Engineer: The target is a bacterial SiaC family regulatory phosphoprotein domain-containing protein.

Target sequence: MNLFLIESSETTPQIRFDEEAHYLEIIGESYPENTAKFYNPLFDRITQYLATPGGKKLAVDLLLAYFNSSSLKVFMNLFDLLNEAAKKGAAIEVNWYFEAGNDLSQEYGLEFKEDLDALRFSVLQKEG

Starting binder: DDDFIDRIFQNRELISQYTRDEIIRLAIEDLERNGFEPGSEDLEEALYIILRAIFKRDGIDIDQ

Predicted complex (target, then binder):
Amino acid sequence: MNLFLIESSETTPQIRFDEEAHYLEIIGESYPENTAKFYNPLFDRITQYLATPGGKKLAVDLLLAYFNSSSLKVFMNLFDLLNEAAKKGAAIEVNWYFEAGNDLSQEYGLEFKEDLDALRFSVLQKEG
Amino acid sequence: DDDFIDRIFQNRELISQYTRDEIIRLAIEDLERNGFEPGSEDLEEALYIILRAIFKRDGIDIDQ
Repeated sequence: MNLFLIESSETTPQIRFDEEAHYLEIIGESYPENTAKFYNPLFDRITQYLATPGGKKLAVDLLLAYFNSSSLKVFMNLFDLLNEAAKKGAAIEVNWYFEAGNDLSQEYGLEFKEDLDALRFSVLQKEG
Repeated sequence: DDDFIDRIFQNRELISQYTRDEIIRLAIEDLERNGFEPGSEDLEEALYIILRAIFKRDGIDIDQ
């Protein structure tokens, strides 16, 4: 179907990609033992989605309490991918949420935002 | 789990126990252990992001 769902684990976030709703969310903590194995299926689905006529719109919510350096590379690649799609006219919005007191997550979001020139990217405090 | 960046993410106050040079070295070692090729553009980009996130809050300018 058009729903890609991975339940959270101790080391990996919950991922919900609902293509019919044009919505992707990634929530939790990310330090997978095999980063490529965990994330490659998601990237394959996003790439295919963006190539369809319906792939001109996407809302993305991320709430990552913690992530390791291999996951950092994933997010850099994800946002570059979405930024390129936005340059081609796709209506993509990314919301990077951080919980109150998680200063480093907030700073990572601000650093991601600075490098993106087409993608709408907001750094937002999560309302409890 | 011995990754320095992971430890800092979990407890930012640990940053005060290290010099700037130590932080840079440890961050590079973490990235290399996590699949970044030594000397690659990908490693340098990730390092820059990490260091700016860490040091921007502390008021340390890493562009020099």

Analyst: All structures and binding outcomes here are computed predictions, not assay measurements.

Engineer: The first mutant swaps the binder's I to L at position 8, F to I at 9 and F to D at 36. In helix 1, I8 grazes target L104, and F9 lies against A65, Y66, F67, L104 and Y108. Loop residue F36 rests on target K73. Tell me whether this affects binding.

Analyst: It seems to: predicted binding weakens, and the binder has no reliable placement. Losing aromatic surface may matter, but no single swap can be blamed. The starting design remains our reference, the best so far.

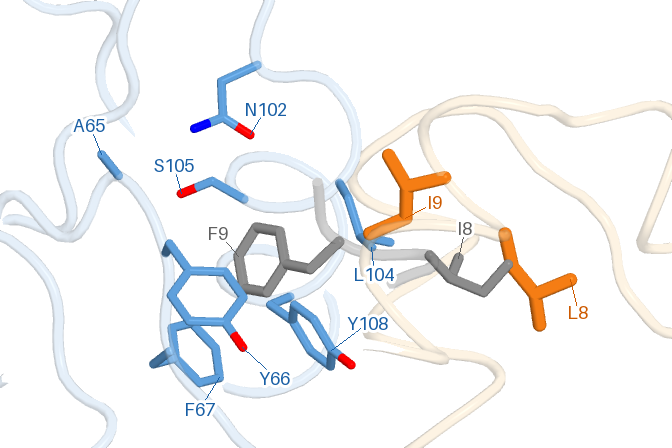
F to I at 9 and I to L at 8, overlaid on the earlier pose near target Y66, L104 and Y108, with old side chains gray, new ones orange and target residues blue. Here and below, any dashes link polar atoms that lie close in one sampled model; only those that persist from model to model count as bonds in the text.

Engineer: In binder helix 4, take E to D at position 45, I to G at 49 and K to Y at 56. E45 touches target M76 near D80 and D115, I49 contacts M76 and Y108, and K56 pairs with E111. Summarise the consequence.

Analyst: Reduced predicted binding, with an uncertain pose. Glycine removes packing and can loosen a helix, while tyrosine gives up a charge pair; either could contribute.

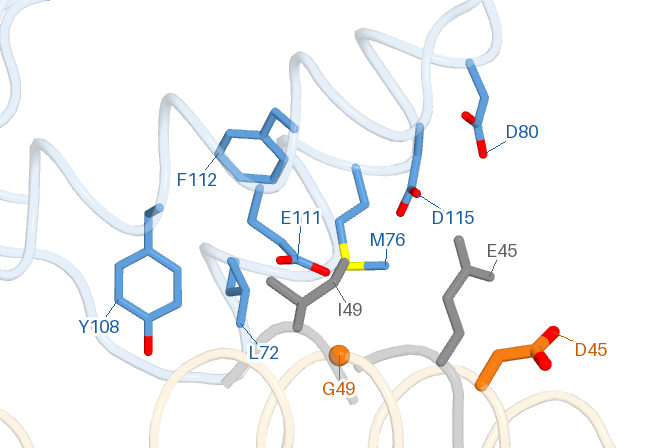
I to G at 49 and E to D at 45, with target M76, D80, Y108 and D115.

Engineer: Does E to R at position 45 alone outperform the reference? That glutamate lies on target M76, close to the like charges of D80 and D115.

Analyst: Yes, by a large predicted margin. Arginine keeps the M76 contact and forms salt bridges to those aspartates, probably turning repulsion into attraction. Binder N34 loses its hydrogen bond to target S69, but this mutant becomes the reference.

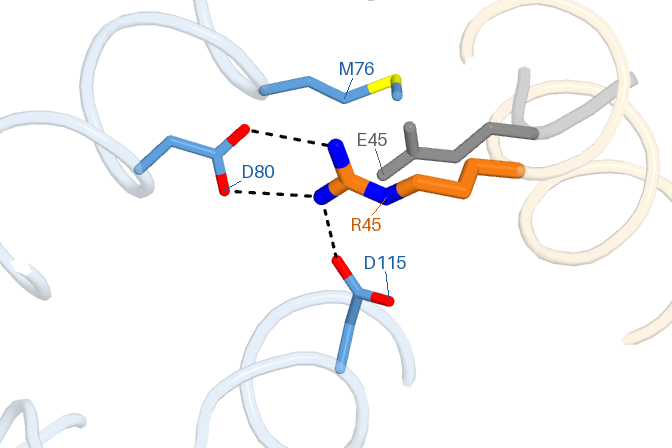
E to R at 45, with target M76, D80 and D115.

Engineer: Tell me whether R to K at position 45, the arginine bridging target D80 and D115, affects binding.

Analyst: It seems to: modelled binding weakens. Lysine touches M76 and D115 without making the salt bridges. Positive charge alone appears insufficient; arginine's longer reach and broad tip may be needed.

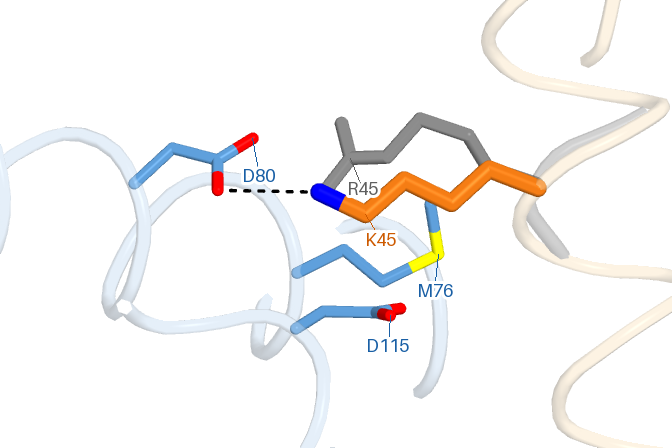
R to K at 45, with target M76, D80 and D115.

Engineer: Summarise R to Q at position 52, where the helix 4 arginine forms salt bridges with target E111 and E114.

Analyst: Essentially unaltered predicted binding. Glutamine still leans on E111, but the bridges go, so they seem to add little. We keep the reference.

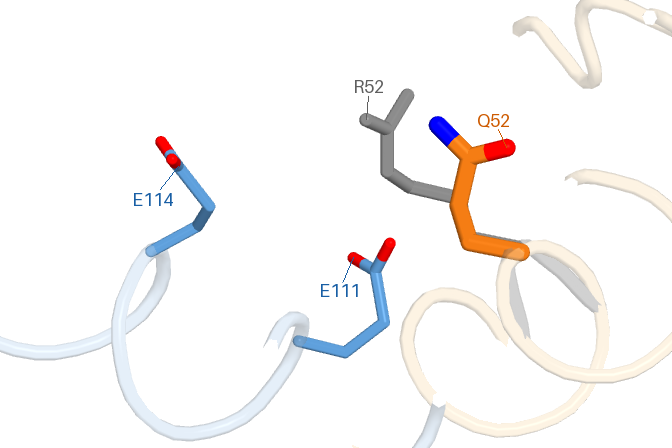
R to Q at 52, with target E111 and E114.

Engineer: Combine D to N at position 6, A to Y at 53 and I to V at 54. D6, in helix 1, hydrogen-bonds to target Y66 and touches N68. In helix 4, A53 sits against target E107 and Y108, and I54 brushes L104. Does this outperform the reference?

Analyst: No, it is predicted to underperform badly, with no trustworthy pose. Crowding by tyrosine is plausible, though this mutant can't isolate it.

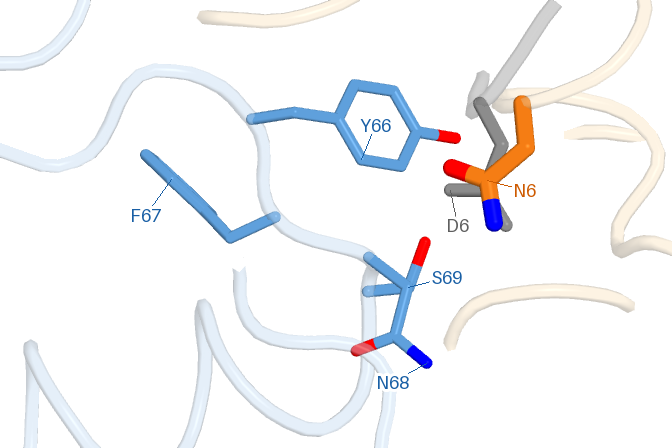
D to N at 6, with target Y66, N68 and S69.

Engineer: Tell me whether R to I at position 45 affects binding. The arginine spans target M76, D80 and D115.

Analyst: It seems to: predicted binding weakens sharply, and the placement becomes uncertain. Isoleucine might suit methionine, but it offers the aspartates no charge partner.

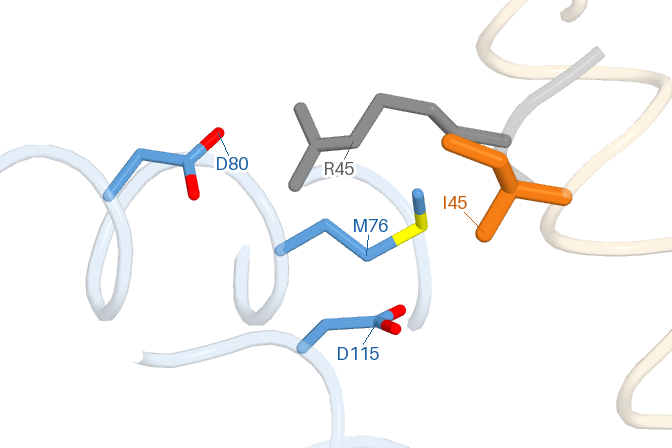
R to I at 45, with target M76, D80 and D115.

Engineer: Summarise F to S at position 36, the loop ring resting on target K73.

Analyst: Greatly reduced predicted binding, without a dependable pose. The ring probably covers the lysine's hydrocarbon stem and may also brace the binder's loop. Serine is too small for either job.

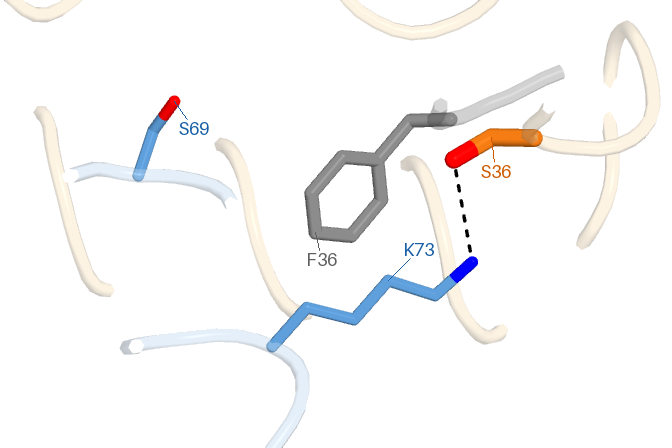
F to S at 36, with target S69 and K73.

Engineer: Does F to Y at position 9 outperform the reference? F9 now contacts target Y66, F67, L104, S105 and Y108.

Analyst: No, they are predicted to perform alike. Tyrosine retains Y66 and L104 and hydrogen-bonds to the backbone of target A65, perhaps offsetting the packing it loses. F9 stays.

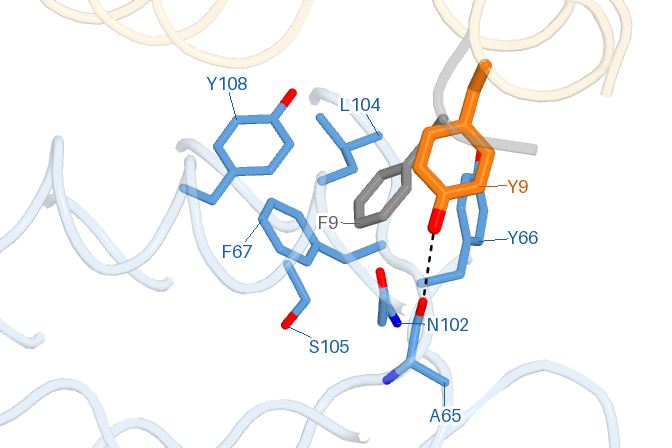
F to Y at 9, with target A65, Y66 and L104.

Engineer: Tell me whether R to K at position 52, the partner of target E111 and E114, affects binding.

Analyst: It doesn't appear to in the prediction. Like glutamine, lysine touches E111 without the bridges, while binder K56 gains one to target E107. These charge pairs again look dispensable, though R52 stays.

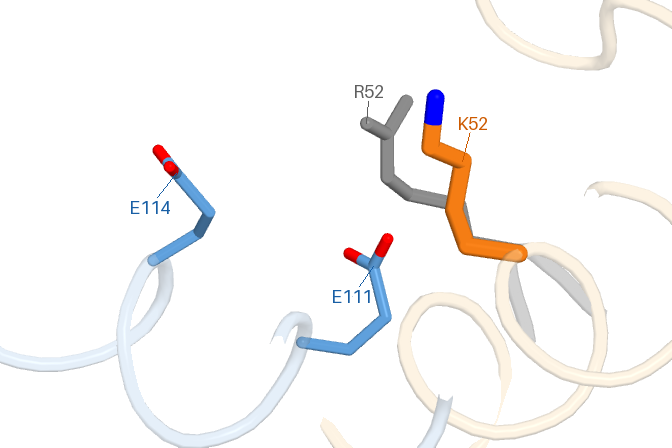
R to K at 52, with target E111 and E114.

Engineer: Summarise A to Y at position 53 by itself. The alanine fits against target E107 and Y108.

Analyst: Much reduced predicted binding, and no convincing placement. The helices likely approach too closely here to admit a ring. This swap could by itself account for the earlier drop in the mutant containing it.

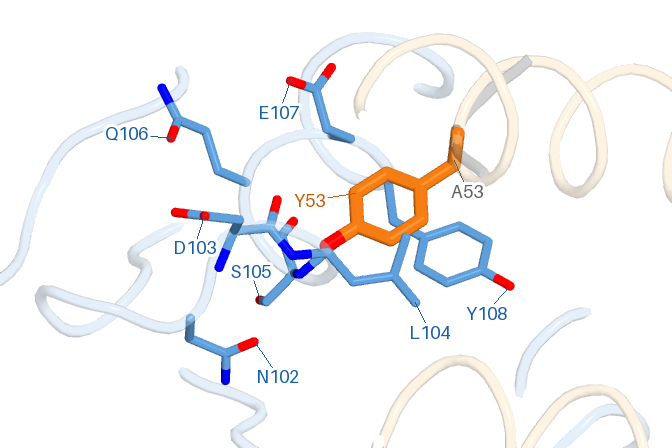
A to Y at 53, overlaid on the earlier pose beside target L104, E107 and Y108.

Engineer: Does R to A at position 45 outperform the reference, where arginine covers target M76 and pairs with D80 and D115?

Analyst: No, it underperforms in the prediction. Alanine scarcely reaches M76 and makes no salt bridges, which again suggests that they matter. The contacts don't explain why isoleucine fares worse still.

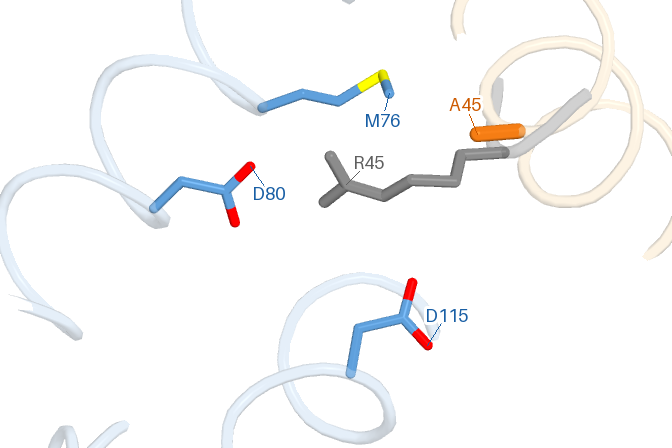
R to A at 45, with target M76, D80 and D115.

Engineer: Tell me whether Q to S at position 10 affects binding. This helix 1 glutamine lies against target Y66.

Analyst: It seems to: predicted binding improves, making this the reference. Serine only skims Y66 and L104, but binder D3 gains contact with target Y31 and a hydrogen bond to N68, and binder D6 bonds to target S69. Binder F9 loses Y66, F67 and L104. A smaller side chain may let helix 1 settle differently.

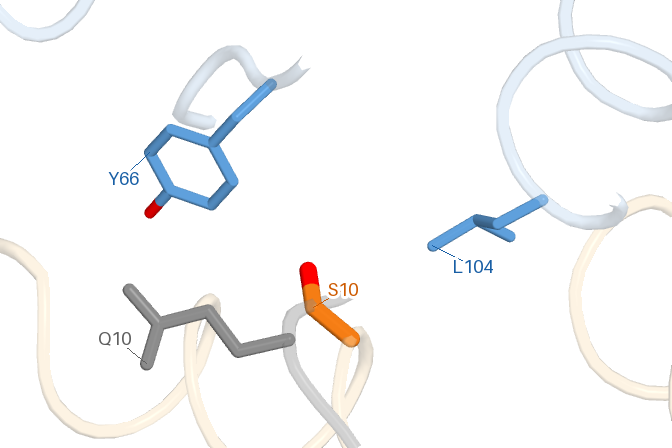
Q to S at 10, with target Y66 and L104.

Engineer: Summarise D to S at position 6, L to A at 14 and D to E at 42. D6 touches target Y66 and N68 and hydrogen-bonds to S69. L14, in helix 2, has no lasting target contact, and D42, in helix 4, grazes target M76.

Analyst: Enhanced predicted binding, so all these swaps enter the reference. S6 keeps Y66 and N68 but loses the S69 bonds, and A14 stays off the interface. The longer E42 reaches target K73 and forms a salt bridge. That is a plausible source of the gain, but it isn't isolated.

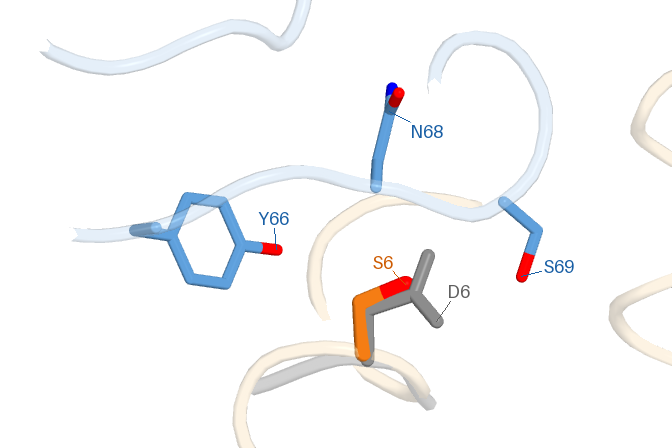
D to S at 6, with target Y66, N68 and S69.

Engineer: Take N to Y at position 34, E to R at 42 and R to L at 52. N34, in helix 3, touches target S69 and S70, E42 pairs with K73, and R52 with E111 and E114. Does this outperform the reference?

Analyst: No, predicted binding is far weaker. Y34 keeps the same neighbours, and L52 touches E111 without bridges. R42 leaves K73 to contact target M76, hydrogen-bond to N77 and pair with D80. It might compete there with binder R45, but the swaps' effects can't be separated.

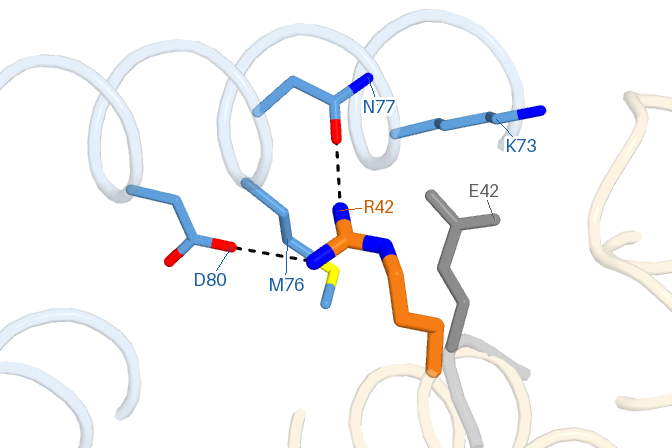
E to R at 42, with target K73, M76, N77 and D80.

Engineer: Tell me whether R to M at position 57 affects binding. This helix 4 arginine lies against target D103 and L104.

Analyst: It seems to: predicted binding weakens greatly. Methionine touches the same residues, so local packing doesn't explain it. Positive charge may matter beside this acidic stretch. Helix 1 contacts also change, with binder D3, S6 and R7 losing target Y31, N68 and Y66 respectively.

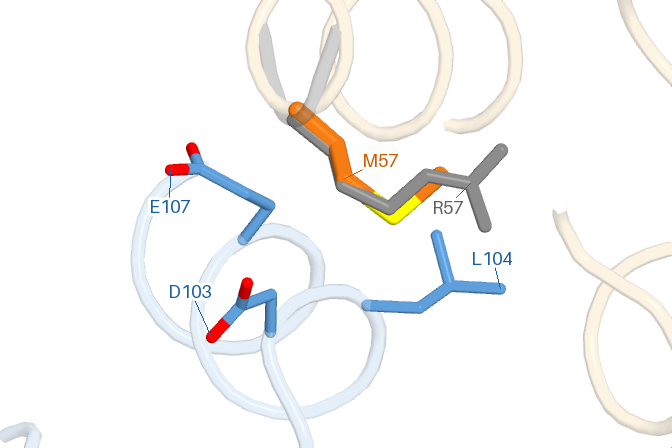
R to M at 57, with target D103, L104 and E107.

Engineer: Summarise R to E at position 12, F to D at 36 and I to Y at 50. R12, in helix 2, brushes target D103, F36 covers K73 and M76, and I50, in helix 4, meets L72.

Analyst: Strongly reduced predicted binding, with a shifted pose. E12 has no stable contact, and D36 pairs with K73 but loses M76. Y50 spreads across target N68, S69, L72 and Y108, and its backbone hydrogen-bonds to Y108. Its bulk may displace the binder, though losing F36 is also suspect, given the serine result.

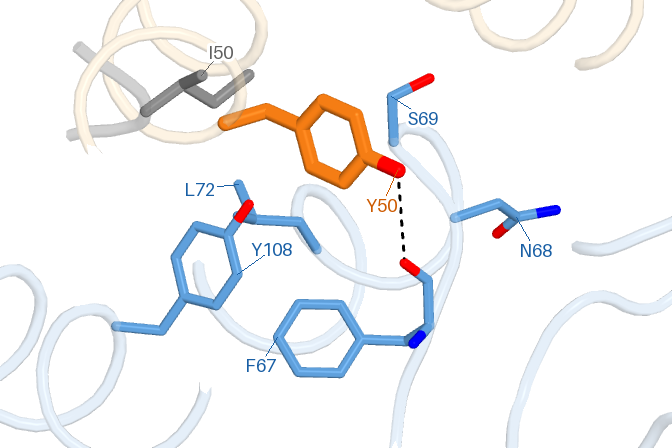
I to Y at 50, with target N68, S69, L72 and Y108.

Engineer: Does I to V at position 54 alone outperform the reference? The isoleucine only brushes target L104.

Analyst: No, their predicted binding is alike. Valine makes the same glancing contact, and binder S6 gains a hydrogen bond to target S69. The position seems peripheral enough to tolerate trimming, and the reference stands.

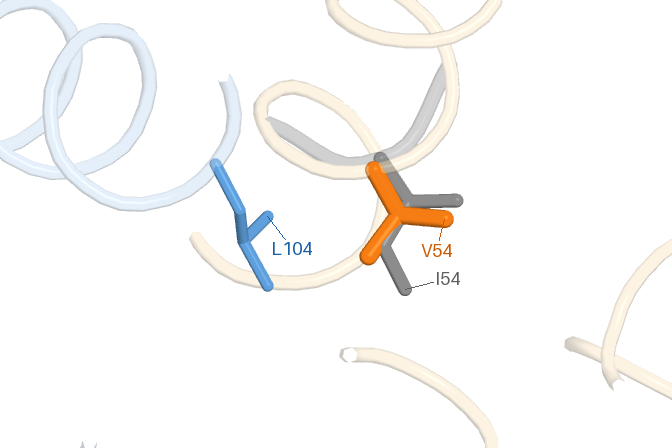
I to V at 54, with target L104.

Engineer: Which design comes out best overall?

Analyst: The one carrying D to S at 6, Q to S at 10, L to A at 14, D to E at 42 and E to R at 45. It is predicted to bind far better than the start, with a confidently modelled interface.

Final binder: DDDFISRIFSNREAISQYTRDEIIRLAIEDLERNGFEPGSEELERALYIILRAIFKRDGIDIDQ

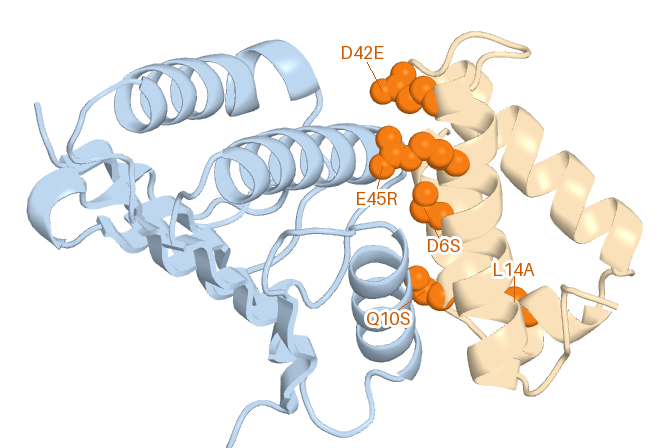
The final complex, with the target pale blue, the binder pale orange and side chains that differ from the start as orange spheres.

Engineer: What does this target want from a binder?

Analyst: The predictions favor a helix with a hydrophobic centre and charged flanks. Binder A46, I49 and I50 cover the target patch of L72, M76, Y108 and F112, and a small residue at 53 fits against E107 and Y108. Arginine at 45 gives the clearest gain, pairing with target D80 and D115. Arginine is also favored at 57, beside target D103, and phenylalanine at 36, over K73 and M76. In helix 1, serine at 10 is preferred to glutamine, while positions 3, 6 and 7 meet target Y31, Y66 and N68. Glutamate at 42 suits target K73, though its benefit is seen only alongside other swaps.

There appears to be room for glutamine or lysine at 52, valine at 54 and, at least before helix 1 is altered, tyrosine at 9. The predictions argue against acidic, nonpolar or even lysine replacements at 45, bulk at 53, a small polar residue at 36 and methionine at 57.